# Side-chain chemistry of a minibinder against a Toprim domain-containing protein

A surface that mixes arginines with nonpolar side chains and exposed backbone poses a problem of placement: a binder must balance charge pairing and hydrogen bonding against the cost of taking polar groups out of water. The site considered here was such a surface, on a Toprim domain-containing protein from a Micrarchaeota archaeon.

Target sequence: MQQSTKRGLGEKAKGDAPKRVAGKMHKGKLETLEKMFSSAESKVLLVEGKHDIAALRAVGVDARFVTANDTPERIAARLARTGESRVFLLLDFDREGLRKQQFFKAFLEEQGFSVETGFARKMRSLLGFTHAEEVERKYAVLKKKGELNGKNVR

Starting binder, 91 residues: MTLAEFERLFASGKTPLKRLRRELNALLDRADDREARRILRAVVRAAGGEPTDELADFLEAAAVEAPKPNADRIIRFHQRLMAGEDLDDDD

Co-folded model of the target and the binder:
């Protein structure tokens, strides 16, 4: 019974409500993202194109990238040459990107790969991007908010 | 089909996912934005209340198959669900 309650409305007495939760949640998001970014060096990422790679490298994602700008069979051959059986999809989250995700998951699993879609989904949930090339900009915005909430400078 | 019937079909685990996606779209076709959010919350409830990978996959597949504006509604809801946002907005 915590004062969760004190409660919810105790805050109403302080209803001029600072951004009481935002700063703490914001820090947790940044830590989670930065751990995800650094974890990517062990991963093989299938992305749509060069601009995605550039944006991802700019935020510290130093993975082995394969672009989806070829026939599916040639893409699978490039993925096979990495020697890794686990492939992480990081495609766009608009309708067409989701269609590609479905296709590549089914196709690459048929070819014997273990296909992961949760890494990109989690990254999107933290950053809010639709196109993977937006990751750099969205991360920069999130970092600026963290600096303000961290009371670095007013 | 009613939303309650859809929930029972979904929760049973015996209905092919392709049929469930079709029925979801039919429900959304008749809904304004508030009702669409209510329908999508009911999908989460029928799936067990948790934002599992299976539920995320279902919504992604549904978004691919749906016409606009239903696809956009599903994609926005999917983002909120995966982000852990409060889905119980006032209607």
């Amino acid at each position: 019974m915590q004062q969760s309650t004190k409660r919810g409305l105790g805050e109403k007495a302080k209803g001029d409500a600072p951004k009481r939760v935002a700063g703490k949640m914001h820090k947790g998001k940044l830590e989670t993202l930065e751990k995800m970014f650094s974890s990517a060096e062990s991963k093989v990422l299938l992305v749509e194109g060069k601009h995605d790679i550039a944006a991802l490298r700019a935020v510290g994602v130093d993975a082995r990238f394969v672009t989806a700008n070829d026939t599916p069979e040639r893409i699978a051959a490039r993925l096979a040459r990495t020697g890794e059986s686990r492939v992480f999809l990081l495609l766009d989250f608009d309708r067409e990107g989701l269609r590609k995700q479905q296709f590549f998951k089914a196709f690459l699993e048929e070819q014997g790969f273990s296909v992961e879609t949760g890494f990109a989904r989690k990254m999107r949930s933290l950053l809010g991007f639709t196109h993977a090339e937006e990751v750099e900009r969205k991360y920069a915005v999130l970092k600026k908010k963290g600096e303000l909430n961290g009371k670095n400078v007013r | 089909m009613t939303l309650a019937e859809f929930e029972r079909l979904f929760a049973s685990g015996k209905t092919p996912l392709k049929r469930l996606r079709r029925e979801l779209n039919a429900l959304l076709d008749r809904a304004d934005d508030r009702e669409a959010r209510r329908i999508l919350r009911a999908v989460v409830r029928a799936a067990g209340g948790e934002p599992t990978d299976e539920l995320a996959d279902f919504l992604e597949a549904a978004a691919v198959e749906a016409p606009k504006p239903n696809a956009d509604r599903i994609i926005r809801f999917h983002q909120r669900l995966m982000a852990g946002e409060d889905l119980d907005d006032d209607d």

All structures and outcomes were predictions of the interface, and none was supported by experiment. At each step, a script made one mutation in the incumbent, the best design so far. Residues cited with numbers above 91 belong to the target, and the others to the binder.

## Binder helix 4 and the end of helix 5

Step 1 put leucine in place of Ala83, a helix 5 residue that only grazed target Ser125. The variant ranked about level with the starting design and was not retained. Leucine reached Gly128 as the binder shifted, with no evident net benefit.

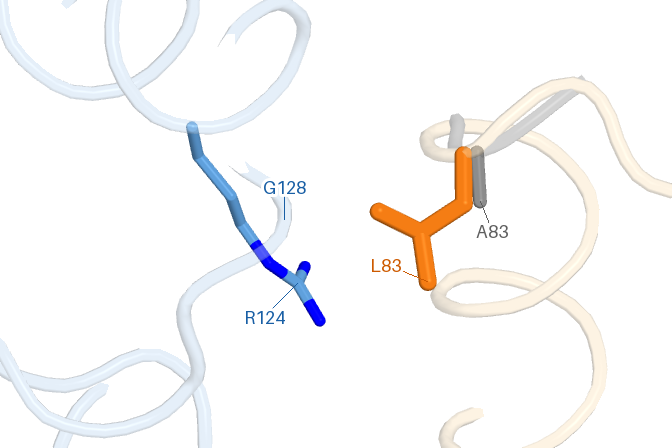
Leucine (orange) in place of Ala83 (gray), with target Arg124 and Gly128 (blue) and the old binder superposed on the new pose. Dashes in these pictures mark polar contacts in a single prediction; only those that persist from model to model count as bonds in the text.

Step 2 introduced proline in place of Glu60 on helix 4. The glutamate had touched target Leu98, hydrogen-bonded to Gln101 and formed a salt bridge with Arg121. The design ranked far lower, and no reliable binding arrangement emerged. Proline removed the carboxylate and may also have distorted the helix.

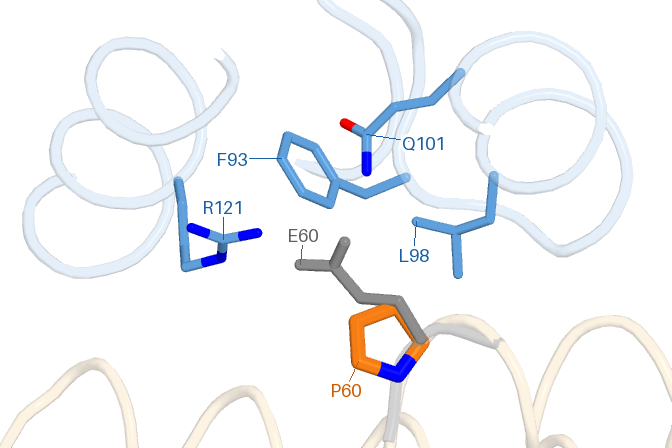
Proline in place of Glu60, overlaid on the earlier pose beside target Phe93, Leu98, Gln101 and Arg121.

Step 3 tested serine in place of Ala56, which lay against target Arg121 from helix 4. The modelled interaction got stronger, and the variant became the incumbent. Serine touched the same arginine in an adjusted pose, so its contacts did not explain the gain.

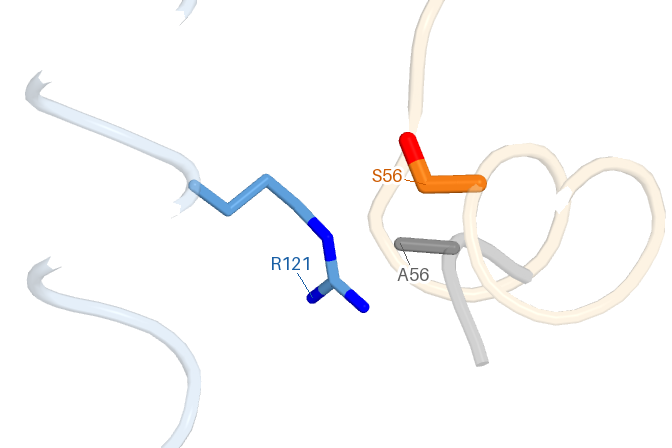
Serine in place of Ala56, beside target Arg121.

## The middle of binder helices 4 and 5

Step 4 set methionine in place of Gln79 on helix 5. Glutamine had contacted target Arg124 and Gly128, with hydrogen bonds to the Gly128 backbone and to Thr130. The mutation was expected to enhance affinity and was carried forward. Methionine met Phe93 and Gly128, and the binder moved so that Ile75, His78 and Met82 also reached Phe93. Enclosing this aromatic ring probably outweighed the lost hydrogen bonds.

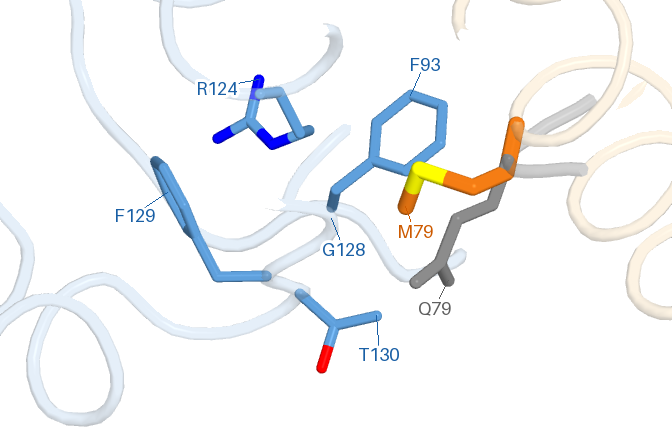
Methionine in place of Gln79, with target Phe93, Arg124, Gly128, Phe129 and Thr130.

Step 5 tried leucine in place of Glu60, which now touched target Phe93 as well as Leu98, Gln101 and Arg121. This variant ranked far below the incumbent and could not be placed on the target with confidence. Because leucine suits helices, the loss of polar bonds was a likelier cause than helix distortion.

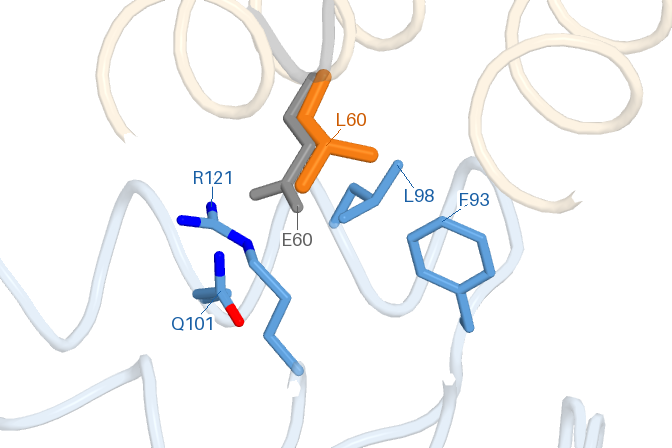
Leucine in place of Glu60, overlaid on the earlier pose near target Phe93, Leu98, Gln101 and Arg121.

In step 6, aspartate stood in place of Met79, the partner of target Phe93 and Gly128. The modelled interaction became much weaker. Aspartate formed a salt bridge with Arg124, and binder Val64 gained a backbone hydrogen bond with Arg95, but Ile75, His78 and Met82 all left Phe93. The new bonds apparently could not replace that packing.

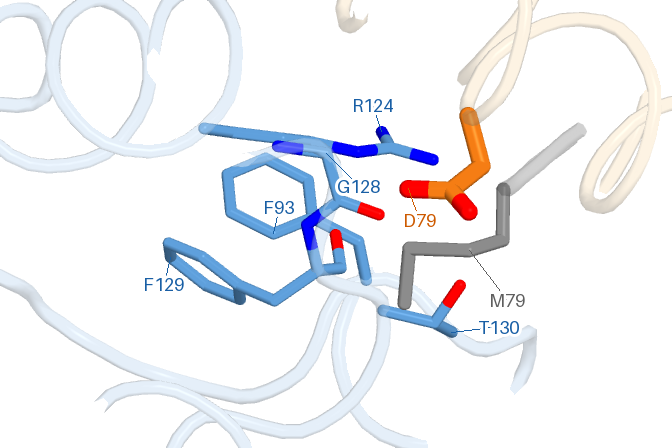
Aspartate in place of Met79, with target Phe93, Arg124, Gly128, Phe129 and Thr130.

Step 7 put alanine in place of Glu60, which bridged target Gln101 and Arg121 while touching Phe93 and Leu98. The result ranked far lower. The binder adopted a different pose, with alanine against Glu96, suggesting that glutamate had helped to fix its orientation.

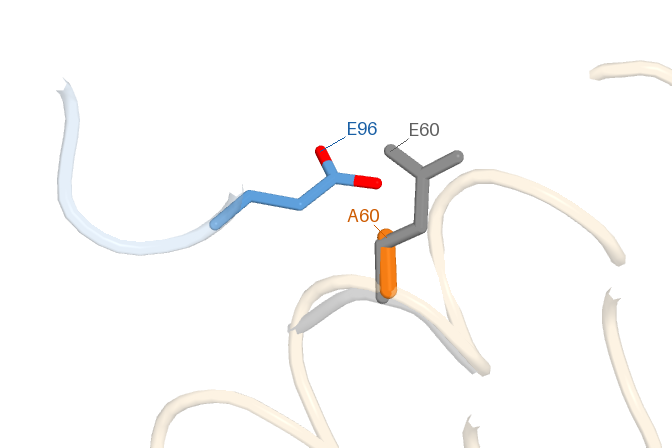
Alanine in place of Glu60 near target Glu96, with the old binder superposed on the new pose.

Step 8 introduced glutamate in place of Ile75, a helix 5 residue nestled among target Phe93, Asp94, Arg95 and Leu98. The change was expected to reduce affinity sharply, and no dependable pose was found. Burying a carboxylate in this partly nonpolar patch, beside Asp94, was probably costly.

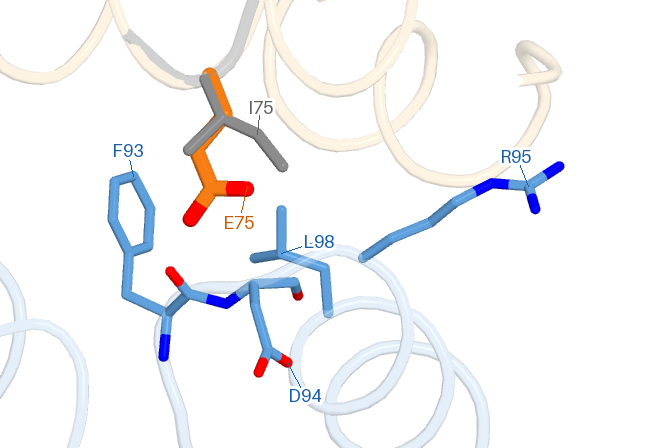
Glutamate in place of Ile75, overlaid on the earlier pose among target Phe93, Asp94, Arg95 and Leu98.

## The ends of binder helix 5 and the contact with target Arg121

Step 9 again tested leucine in place of Ala83, still in marginal contact with target Ser125. The design ranked higher and became the incumbent. Leucine rested against Gly128, as in step 1, but without moving the binder. Ser56 and Met79 were now present, and the pose reached with them may have let the larger side chain contribute.

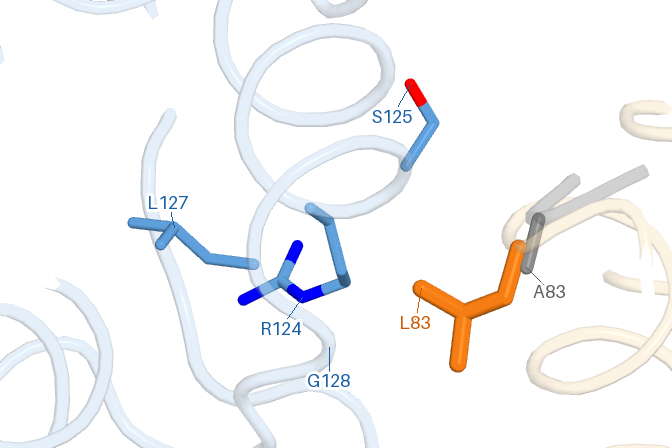
Leucine in place of Ala83, with target Arg124, Ser125, Leu127 and Gly128.

Step 10 set aspartate in place of Ala71, which touched target Arg95 from early in helix 5. The modelled interaction weakened. Despite its complementary charge, aspartate made no lasting target contact. The binder shifted, gaining backbone hydrogen bonds from Val64 and Lys68 to Arg95, while Met82 traded Arg124 for Arg121. A small nonpolar group seemed to fit better here.

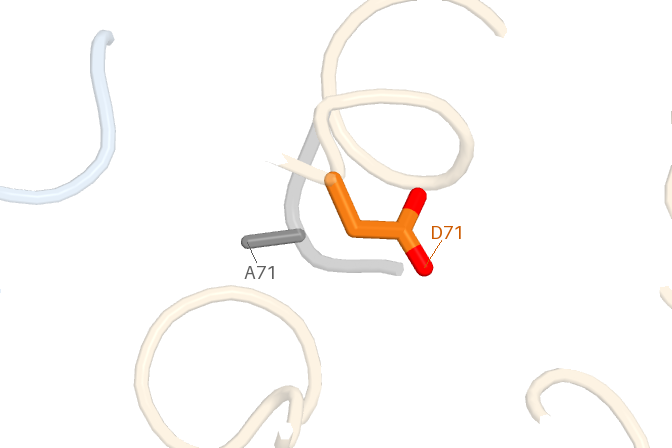
Aspartate in place of Ala71, with the old binder superposed on the new pose and no target residue near enough to show.

Step 11 tried asparagine in place of Asp57, a helix 4 residue salt-bridged to target Arg121. A large reduction in affinity was expected. Asparagine offered the arginine only a hydrogen bond, and Met82 again moved from Arg124 to Arg121. Since aspartate and asparagine are similar in shape, the missing charge was the likely cause.

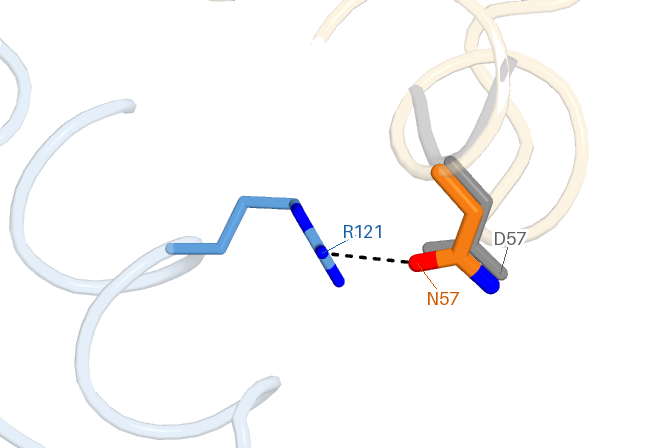
Asparagine in place of Asp57, beside target Arg121.

Step 12 put histidine in place of Leu83, which lay against target Gly128. The variant ranked lower. In a shifted pose, histidine contacted Ser125, Leu127 and Gly128 and hydrogen-bonded to the backbone of Arg124 and Ser125, while binder Glu60 reached Phe93. These added contacts may not have repaid the cost of desolvating a polar ring.

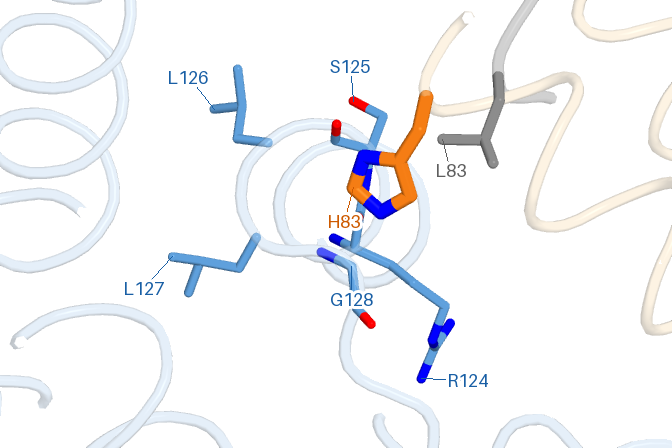
Histidine in place of Leu83, alongside target Arg124 through Gly128.

## Nonpolar side chains across the binder face

Step 13 introduced alanine in place of Val64, through which helix 4 met target Leu98 and Arg99. The design ranked far lower, and its position on the target was uncertain. Alanine was presumably too short to supply the packing of valine's branched side chain.

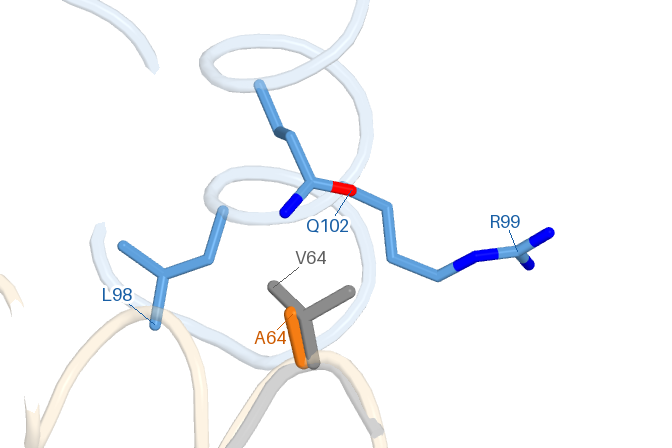
Alanine in place of Val64, overlaid on the earlier pose near target Leu98, Arg99 and Gln102.

Step 14 restored glutamine in place of Met79, then touching target Phe93, Arg124 and Gly128. The modelled interaction got much weaker. Glutamine kept Arg124 and hydrogen-bonded to the Gly128 backbone, but missed Phe93, and Met82 lost Arg124 as the binder moved. This supported a preference for nonpolar contact at position 79.

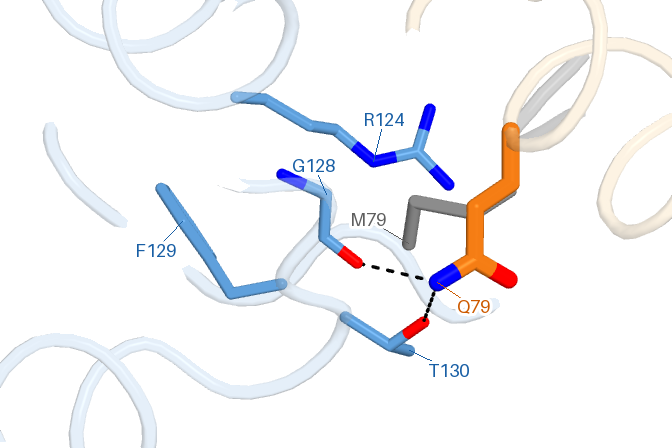
Glutamine in place of Met79 near target Arg124, Gly128, Phe129 and Thr130, with the old binder superposed on the new pose.

Step 15 tested tryptophan in place of Met82, which contacted target Phe93, Arg124 and Ser125 from helix 5. The mutation was expected to reduce affinity greatly. The pose shifted, leaving tryptophan against Arg121 and Ser125. Its rigid ring probably could not follow the flexible methionine toward Phe93.

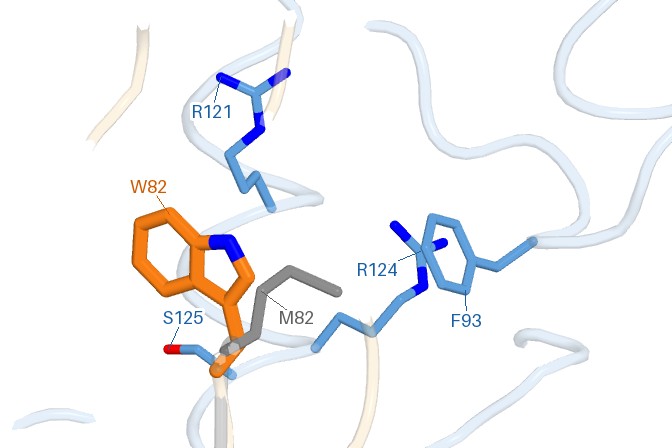
Tryptophan in place of Met82, with target Phe93, Arg121, Arg124 and Ser125.

Step 16 set tyrosine in place of Ala71, the neighbour of target Arg95. The variant ranked below the incumbent. Tyrosine lay along Arg95 and hydrogen-bonded to its backbone, and Val64 and Met82 gained contacts with Arg95 and Arg121, respectively. However, Ile75 lost Asp94, Arg95 and Leu98, suggesting that the bulky ring had levered it away.

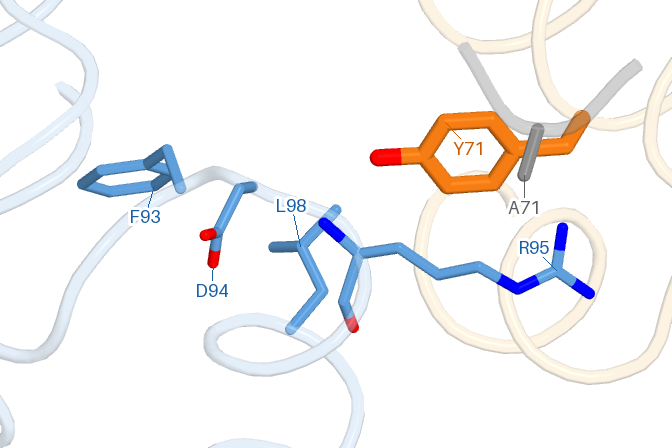
Tyrosine in place of Ala71, with target Phe93, Asp94, Arg95 and Leu98.

## The interface as a whole

The best design arose at step 9 and carried serine in place of Ala56, methionine in place of Gln79 and leucine in place of Ala83. It ranked far higher than the start, with a confidently predicted interface.

Final binder: MTLAEFERLFASGKTPLKRLRRELNALLDRADDREARRILRAVVRAAGGEPTDELSDFLEAAAVEAPKPNADRIIRFHMRLMLGEDLDDDD

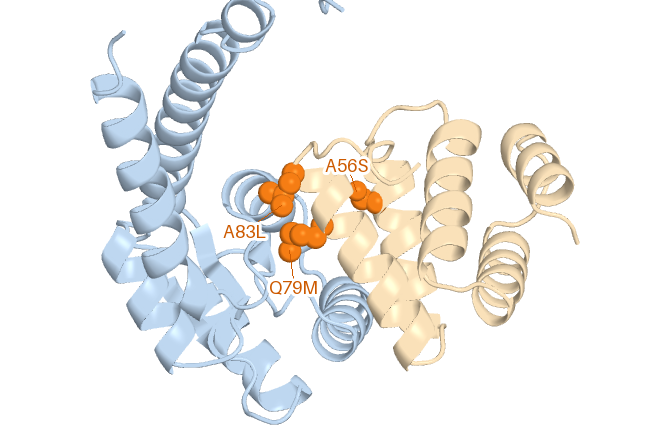
The final complex, with the target in pale blue, the binder in pale orange and the mutated side chains as orange spheres.

On binder helix 4, the predictions favored carboxylates facing target Arg121: Asp57 and Glu60, the latter also bonding to Gln101. Asp53 joined these salt bridges but was never varied. Serine was preferred to alanine at position 56, and valine to alanine at position 64, against target Leu98 and Arg99.

On helix 5, they favored nonpolar Ile75, Met79 and Met82 around target Phe93, accompanied by the untested His78. Position 71 did best as a small alanine beside Arg95, and position 83 as leucine against Gly128, although leucine helped only with the other retained mutations present.

The predictions argued against removing the charge at 57 or 60, shrinking 64, enlarging 71 or 82, and placing the tested polar side chains at 75, 79 or 83. An extra hydrogen bond or salt bridge was a poor trade when it displaced the nonpolar packing around target Phe93 and Leu98.